# Nanobody variants against a Bacteroidota MoaD/ThiS family protein

The target was a MoaD/ThiS family protein from Bacteroidota.

Target sequence: MKIHVYARLKDYFQPEFEVAGEHVRNTDELKALLLTLNDKAGEILSSCRFAVEEGFIDNEFKLNEYDTVVIIPPSSGG

Starting nanobody (numbered sequentially along the chain): QVQLVESGGGSVQPGGSLRLSCVVSGYTSILIAMGWFRQVPGKGLEWVSGIKVFDGNTYYADSVKGRFTISQDNAKNTVYLQMNSLKPEDTAMYYCAAAFIDTETGRLYFYWGKGTQVTVSS

Predicted starting complex, target first:
């Protein structure tokens, strides 16, 4: 499973990386991995949106090994 | 196969203490971080505490800071969570989690234990 992070998330994580999908099967578990890697990302992750090729997803969406997951932080417009 | 086995859960009165343990075994990749999460039925996972294996730095959610202490045993790849001043709102299933990296591919692996129940009530 490929992960792409955008915008300010690049301050916390590499822009692209791969995750084995065995125990990362939804966005809650993906957030758990990311928090385990960088605890300072908790606030920004709580307001991120997650998307796959078909569009935005919620925490009930089942991820699989073939998904590419895009993580989009909230807009910081002004 | 990587396995994480939690233990030490149980029932305790408010203000009491419990010590959770998590033993990690069966890995061939490099262990880089471990942490504790908790879940109340019908709610999402809540991050509780983490430790970076390389430098031993520890981190805590605001809701447990000052009450919980994460530590590790160098010899056994064991992580502990000392929980003091327990409150009813700490009642949850507590899960240990571990992150690994394959240095040849850069691929990350993430594993959970089955959890251990902590119940805080009078």
């Amino acid at each position: 499973m490929k992960i792409h992070v955008y915008a300010r998330l690049k301050d916390y994580f590499q822009p692209e990386f791969e995750v084995a999908g065995e125990h990362v099967r939804n966005t809650d578990e993906l957030k758990a991995l990311l928090l385990t890697l960088n605890d300072k990302a908790g606030e920004i992750l709580s307001s991120c949106r997650f998307a796959v090729e078909e569009g935005f997803i919620d925490n009930e969406f089942k991820l699989n090994e073939y998904d590419t997951v895009v993580i989009i932080p909230p807009s910081s417009g002004g | 196969q990587v396995q994480l086995v939690e233990s030490g859960g149980g029932s305790v009165q408010p203000g009491g203490s419990l010590r959770l343990s998590c033993v990690v075994s069966g890995y061939t990749s490099i262990l880089i971080a471990m942490g504790w999460f908790r879940q109340v039925p019908g709610k999402g996972l809540e991050w509780v505490s983490g430790i970076k294996v390389f430098d031993g730095n520890t981190y805590y959610a605001d809701s447990v800071k000052g009450r919980f202490t994460i530590s590790q045993d160098n010899a056994k790849n064991t992580v502990y969570l000392q929980m003091n001043s327990l409150k009813p709102e700490d009642t949850a299933m507590y899960y240990c989690a571990a992150a690994f990296i394959d240095t040849e591919t850069g691929r990350l692996y993430f594993y959970w234990g089955k959890g251990t129940q902590v119940t805080v009530s009078s």

Nothing was tested at the bench, so all structures and effects on binding described here are computed predictions.

## Lys52→Asn/Leu108→Met

The nanobody's Lys52, in CDR2, lay against the target's Leu37 and formed a salt bridge with Asp39. Leu108, in CDR3, touched the target's Phe17 and made backbone-to-backbone hydrogen bonds with Glu18 and Ala20.

The modelled interface deteriorated sharply, and the variant could not be placed reliably on the target. Asparagine is too short and neutral to replace the salt bridge, and methionine is more flexible than leucine, so either mutation could have been responsible.

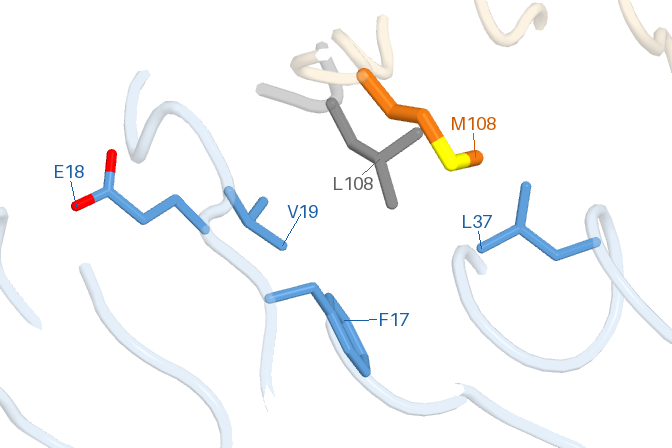
Leu108→Met near the target's Phe17, Glu18, Val19 and Leu37, with the variant laid onto the parent's pose (old side chain gray, new one orange, target residues blue). Dashes in these pictures mark polar contacts in a single prediction; a bond that most other predictions lack is treated as absent in the text.

## Arg107→Phe/Tyr109→Phe/Phe110→Tyr

All three positions were in CDR3. Arg107 rested on the target's Glu18 and Ala20, Tyr109 on Ala20, and Phe110 on a largely nonpolar patch of Val24, Ala32, Leu33 and Thr36.

This combination caused a large deterioration in the modelled interface and left no dependable pose. Removing a positive charge beside Glu18 and bringing a hydroxyl into the patch were both plausible costs.

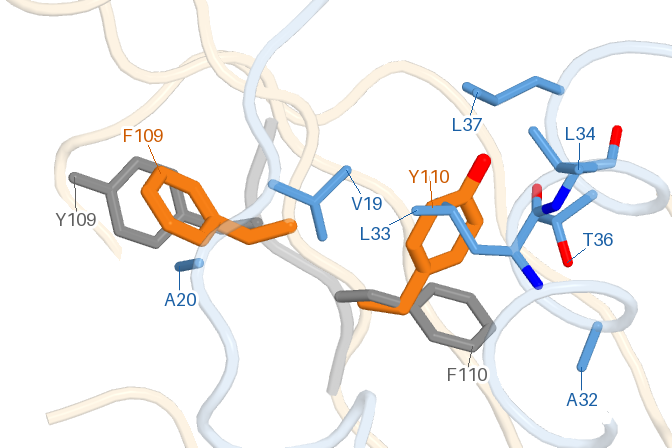
Phe110→Tyr and Tyr109→Phe, overlaid on the parent's pose, with target residues including Ala20, Ala32, Leu33 and Thr36.

## Ala33→Tyr/Tyr59→Gly/Arg107→Asn

Ala33 in CDR1 sat against the target's Thr36, Tyr59 in CDR2 against Asp39, and Arg107 against Glu18 and Ala20.

The modelled interface deteriorated badly, with no convincing arrangement of the two chains. Tyrosine may have been too large for the space beside Thr36, though the other two mutations could also have contributed.

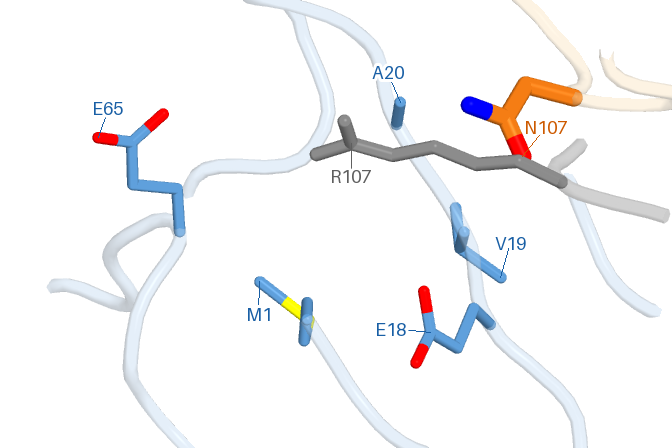
Arg107→Asn with the target's Glu18, Val19, Ala20 and Glu65.

## Phe110→Leu/Tyr111→Lys

Phe110 covered the target's patch around Leu33. Its CDR3 neighbor Tyr111 leaned on the target's Glu22 and His23 and hydrogen-bonded to Glu22.

A steep deterioration of the modelled interface followed, and the pose became uncertain. Two adjacent aromatic rings were removed at once, which may have left this end of the loop with too little contact surface.

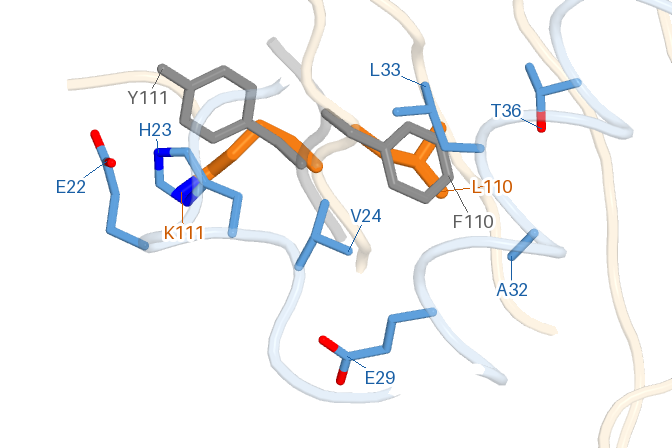
Phe110→Leu and Tyr111→Lys among target residues including Glu22, His23, Val24 and Leu33.

## Tyr59→His/Ala99→Asn/Tyr111→Asn

Tyr59 contacted the target's Asp39, and Tyr111 its Glu22 and His23. Ala99, in CDR3, only grazed the target's Leu33, Thr36 and Leu37.

Here the modelled interface deteriorated severely, leaving no trustworthy contacts to examine. A polar amide at position 99 would be a poor match for the nearby leucines, and one at 111 lacks tyrosine's reach, but neither effect was isolated.

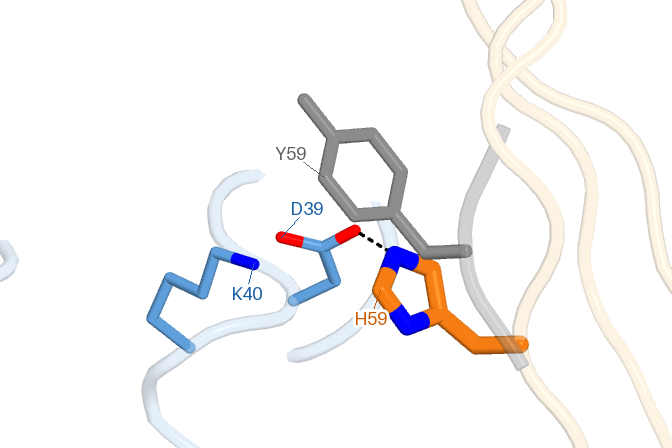
Tyr59→His beside the target's Asp39 and Lys40.

## Tyr109→Met/Tyr111→Lys

Tyr109 lay on the target's Ala20, while Tyr111 engaged Glu22 and His23.

The modelled interface deteriorated. Met109 kept the Ala20 contact, but Lys111 only brushed Glu22 and His23. The nanobody's Arg107 also lost its contact with the target's Glu18, and Leu108 its backbone hydrogen bond to that residue. The tyrosine ring at 111 probably helped seat the loop in a way that a flexible lysine could not, despite the nearby negative charge.

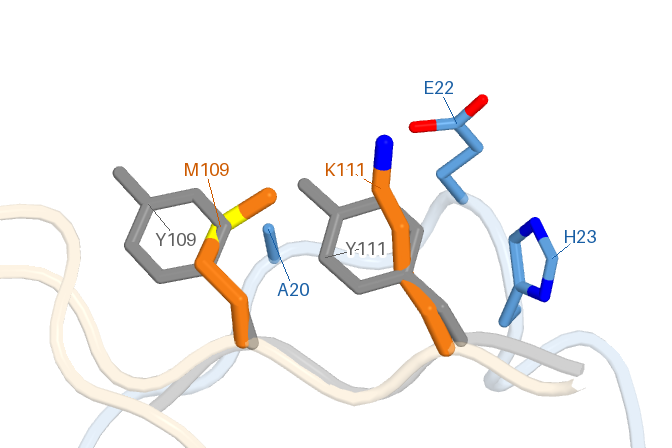
Tyr111→Lys and Tyr109→Met with the target's Ala20, Glu22 and His23.

## Gly35→Gln/Gly106→Arg

Both nanobody glycines made only marginal contact, Gly35 in CDR1 with the target's Thr36 and Gly106 in CDR3 with Glu18.

Replacing them made the modelled interface deteriorate greatly, and no reliable complex emerged. Glycine can matter by leaving room or by allowing an unusual backbone bend, so glutamine may have crowded the target's helix, or arginine may have reshaped the loop.

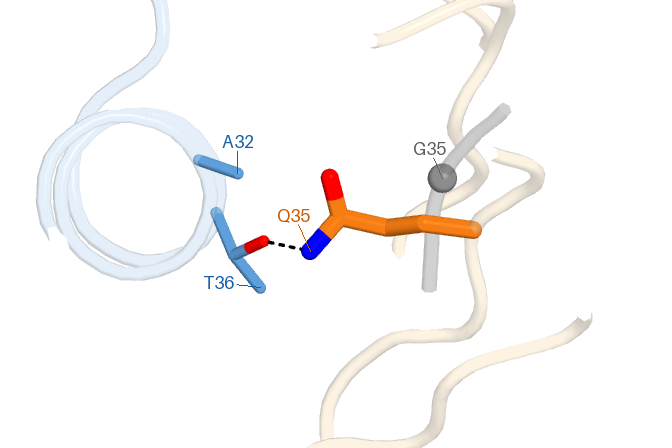
Gly35→Gln next to the target's Ala32 and Thr36.

## Tyr59→Phe/Tyr109→Asp

The nanobody's Tyr59 rested against the target's Asp39, and Tyr109 against Ala20.

The result was a deterioration of the modelled interface, with the nanobody's placement left in doubt. Asp109 brought a negative charge toward a stretch of the target that already held Glu18 and Glu22, a possible source of repulsion. The effect of removing the hydroxyl at 59 could not be separated from this.

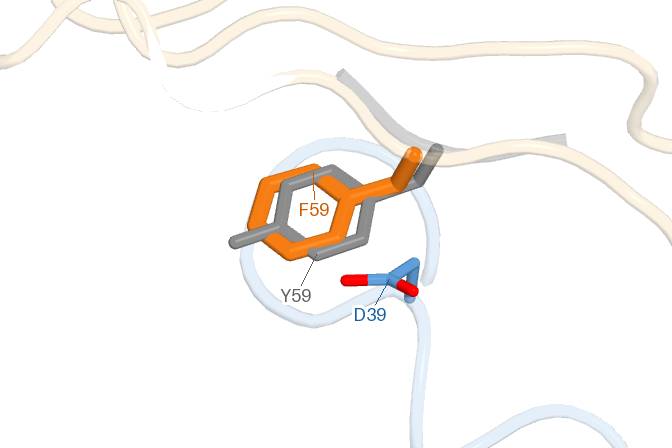
Tyr59→Phe beside the target's Asp39.

## Met34→Val/Tyr59→Arg

Met34 in CDR1 had only glancing contact with the target's Thr36, and Tyr59 lay against Asp39.

The modelled interface improved, and this variant became the parent sequence. Arg59 formed a salt bridge with the target's Asp39 and also reached Lys40, while Val34 remained at the fringe of Thr36. The charge pair was the visible gain, although Val34 may have helped from within the nanobody's fold.

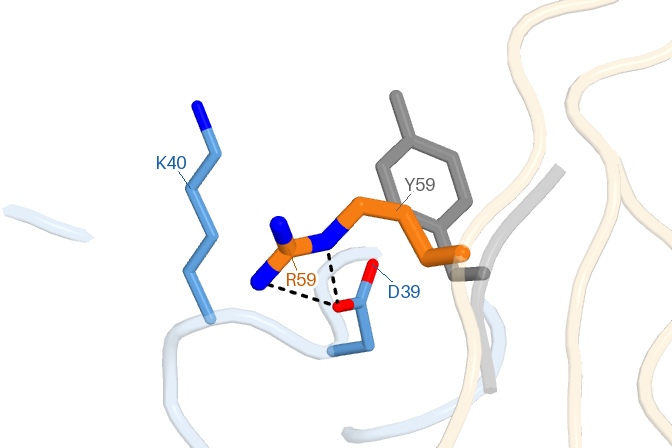
Tyr59→Arg with the target's Asp39 and Lys40.

## Arg59→Gly/Arg107→Lys/Phe110→Leu

In the new parent, Arg59 paired with the target's Asp39 and touched Lys40. Arg107 contacted the target's Glu18 and Ala20, with a salt bridge to Glu18, and Phe110 covered Val24, Ala32, Leu33 and Thr36.

Together these mutations improved the modelled interface, and all three entered the parent sequence. Gly59 scarcely reached Asp39, so the arginine's salt bridge was dispensable. Lys107 stayed against Glu18 but paired with the target's Glu65, and Leu110 kept the patch except for Val24.

Nearby, Leu108 gained contact with the target's Leu37, Tyr109 met His23, and Tyr111 hydrogen-bonded to His23, while the framework residue Trp112 let go of His23 and Glu29. The smaller leucine may have let CDR3 settle differently. Gly59 and Leu110 had each appeared in a much poorer variant, so their effects seemed to depend on the accompanying mutations.

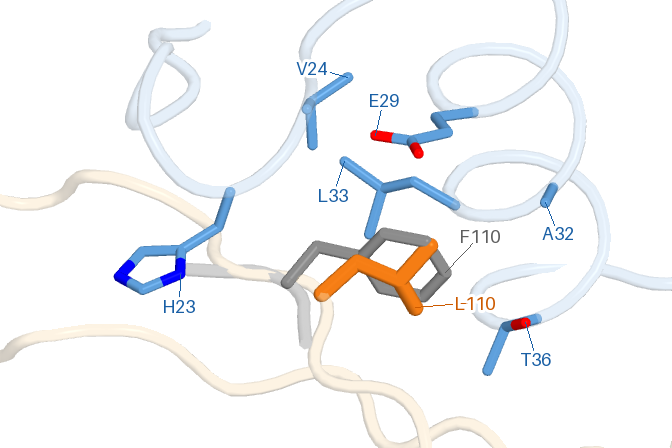
Phe110→Leu with target residues including Val24, Ala32, Leu33 and Thr36.

## Ala33→Val/Leu108→Ile

Ala33 touched the target's Thr36. Leu108 lay against the target's Phe17 and Leu37, with its backbone bonded to Glu18 and Ala20.

Although both substitutions were conservative, the modelled interface deteriorated sharply. Val33 still met Thr36, and Ile108 kept Leu37 and the backbone bonds but lost Phe17. Elsewhere, the nanobody's Lys52 lost a hydrogen bond to the backbone of the target's Leu37, Tyr109 left His23, and Leu110 left Ala32. Both new side chains branch close to the backbone, and that bulk may have disturbed a snug fit.

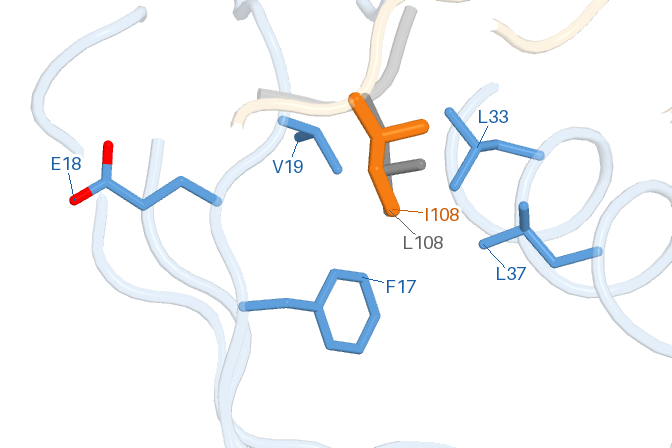
Leu108→Ile with target residues including Phe17, Val19 and Leu37.

## Gly35→Glu/Tyr109→Arg

Gly35 just skimmed the target's Thr36, and Tyr109 rested on His23.

The modelled interface underwent a large deterioration, and no credible pose was found. As with glutamine earlier, a long polar side chain at 35 may not have fitted beside the target's helix, though Arg109 could have shared the blame.

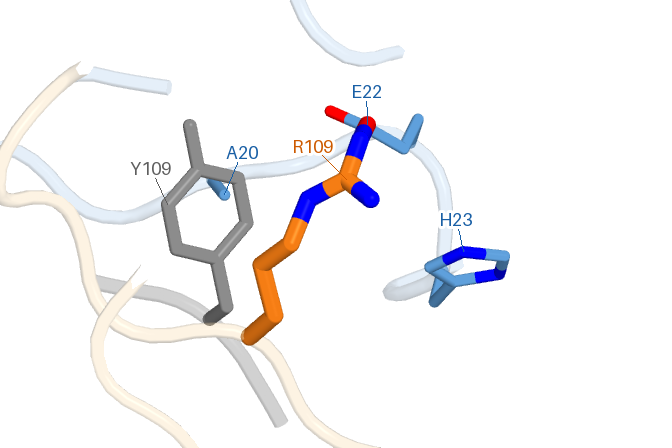
Tyr109→Arg near the target's Ala20, Glu22 and His23.

## Ile32→Thr/Gly59→Tyr/Tyr109→Trp

Ile32 in CDR1 contacted the target's Leu37, Gly59 was at the edge of Asp39, and Tyr109 lay on His23.

With these mutations the modelled interface deteriorated heavily, and the binding mode was unresolved. Tyrosine at 59 had been accommodated in the starting design, so reduced nonpolar cover of Leu37 by Thr32, or the bulk of Trp109, seemed likelier causes.

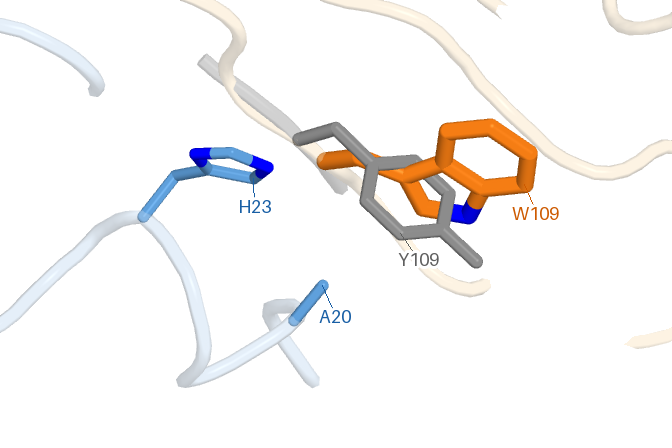
Tyr109→Trp with the target's Ala20 and His23.

## Lys52→Ile/Leu108→Met/Leu110→Ile

Lys52 lay along the target's Leu37, hydrogen-bonded to its backbone and paired with Asp39. Leu108 touched the target's Phe17 and Leu37 and bonded to the Glu18 and Ala20 backbone, while Leu110 met Ala32, Leu33 and Thr36.

Deterioration of the modelled interface was severe, and the nanobody had no well-defined position. Isoleucine could make neither of lysine's polar interactions. However, both variants that replaced Lys52 also carried Met108, so the cause remained ambiguous.

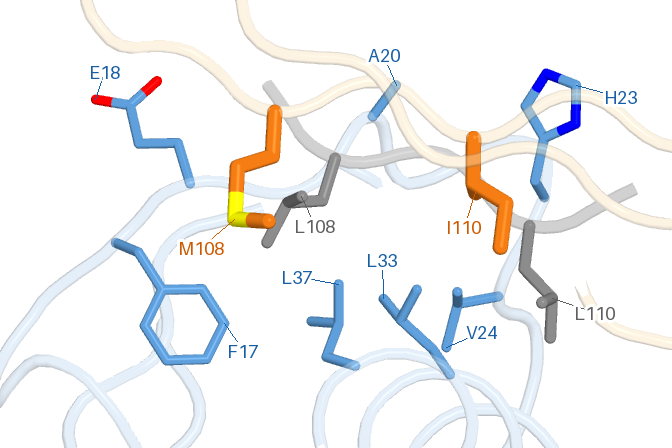
Leu108→Met and Leu110→Ile with target residues including Phe17, Val24, Leu33 and Leu37.

## Phe54→Glu/Tyr109→Gln

Phe54 in CDR2 had no consistent contact with the target, and Tyr109 rested on the target's His23.

The modelled interface improved, and both mutations were carried into the parent sequence. Glu54 likewise stayed clear of the target, and Gln109 kept the His23 contact. Leu108 now also touched the target's Val19, and Leu110 gained a backbone hydrogen bond to His23. A slimmer, neutral side chain at 109 may have let the loop sit closer, but an indirect contribution from Glu54 could not be excluded.

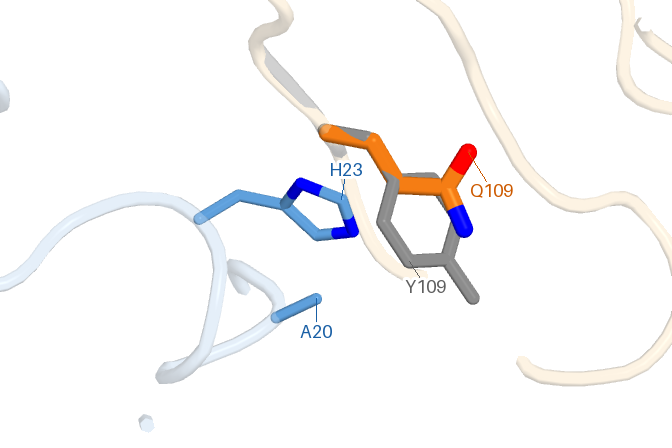
Tyr109→Gln with the target's Ala20 and His23.

## Gln109→Lys/Leu110→Phe

Gln109 touched the target's His23. Leu110 hydrogen-bonded to His23 through its backbone and lay against Ala32 and Leu33.

This pair led to a deterioration of the modelled interface. Phe110 reached the target's Val24 and Thr36 again but lost the His23 bond, and Lys109 left His23 and only grazed Ala20. Although Lys52 regained a salt bridge with the target's Asp39, which the parent lacked, Ala99 lost contact with Leu37, and Lys107 with Val19 and Ala20. The larger ring may have gained local contact at the expense of the rest of CDR3.

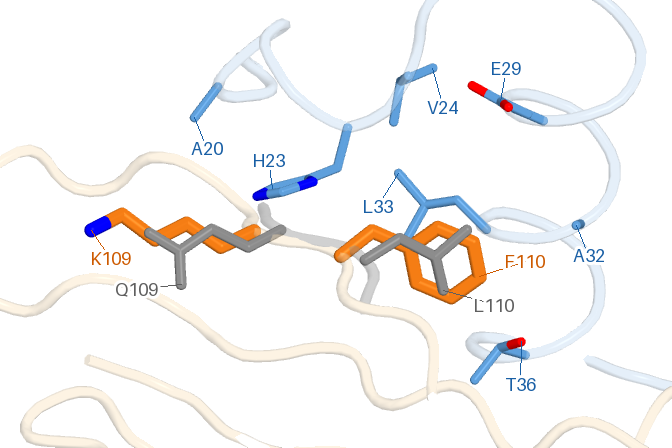
Leu110→Phe and Gln109→Lys with target residues including Ala20, His23, Val24 and Leu33.

## Lys107→Gly/Leu110→Tyr

Lys107 ran along the target's Glu18, Val19 and Ala20 and formed a salt bridge with Glu65. Leu110 contacted the target's Ala32 and Leu33, with its backbone bonded to His23.

The modelled interface deteriorated relative to the parent sequence. Tyr110 filled the patch and hydrogen-bonded to the target's Thr36 and the Ala32 backbone, showing that its hydroxyl could be accommodated. Gly107, however, retained only a faint contact with Glu18. Ala99 also lost the target's Leu37, Gln109 lost His23, and Tyr111 lost its His23 hydrogen bond. The missing lysine and a ring-induced shift of the loop probably outweighed the new bonds.

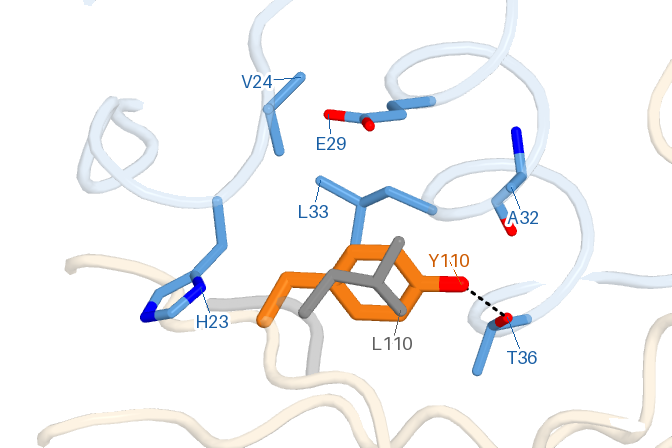
Leu110→Tyr with target residues including His23, Ala32, Leu33 and Thr36.

## Gly59→Lys/Ala97→Gly

Gly59 lay just within reach of the target's Asp39, and Ala97, at the base of CDR3, lightly touched Thr36.

The modelled interface deteriorated drastically, with no reliable pose. The parent's contacts offered little explanation. Arginine had been tolerated at 59, so positive charge alone was an unlikely cause, and Gly97 may instead have loosened the base of the loop.

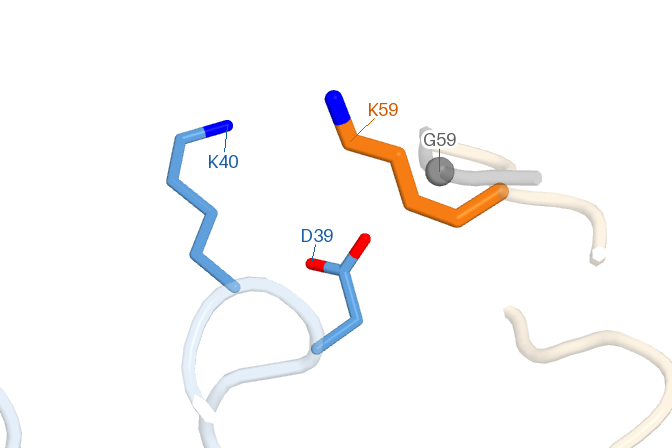
Gly59→Lys beside the target's Asp39 and Lys40.

## What the predictions favor against this target

The best design was the variant that introduced Phe54→Glu/Tyr109→Gln. Relative to the start it carried Met34→Val/Phe54→Glu/Tyr59→Gly/Arg107→Lys/Tyr109→Gln/Phe110→Leu, and its modelled interface was greatly improved and confidently predicted.

Final sequence: QVQLVESGGGSVQPGGSLRLSCVVSGYTSILIAVGWFRQVPGKGLEWVSGIKVEDGNTGYADSVKGRFTISQDNAKNTVYLQMNSLKPEDTAMYYCAAAFIDTETGKLQLYWGKGTQVTVSS

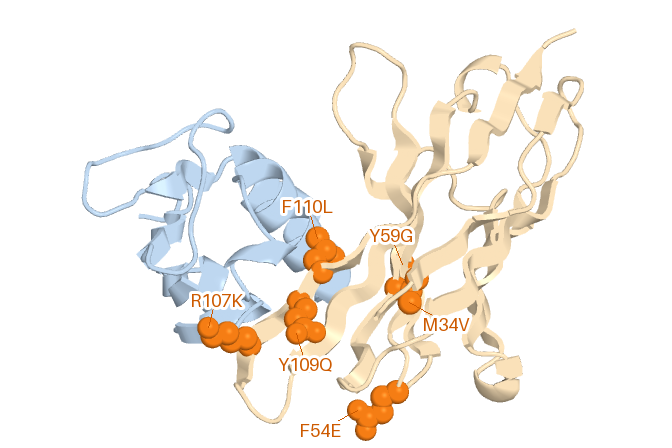
The whole final complex, with the target pale blue, the nanobody pale orange and the side chains that differ from the start as orange spheres.

Every variant combined mutations, so the preferences at single positions remained inferences. CDR3 carried much of the interface. The predictions favored a long, positive side chain at 107, where lysine followed the target's Glu18 to Ala20 and paired with Glu65. They favored leucine at 108, with its backbone bonded to Glu18 and Ala20 and its side chain against Phe17, Val19 and Leu37. Around the target's His23, they favored neutral glutamine at 109, tyrosine at 111 and leucine at 110, which also covered Ala32 and Leu33.

The target's helical surface from Ala32 to Leu37 was best matched by nonpolar side chains: the nanobody's Ile32, Ala33 and Ala99, and the framework residues Phe37, Trp47 and Trp112. Lys52 added a hydrogen bond to the backbone of the target's Leu37, while position 59 needed no side chain in the final design.

The predictions argued against added bulk at nanobody positions 33, 35 and 99, charge at 109, a return to aromatic rings at 110, and replacement of Lys52, Leu108 or Tyr111. An extra salt bridge or hydrogen bond did not compensate when the rest of CDR3 lost contact with the target.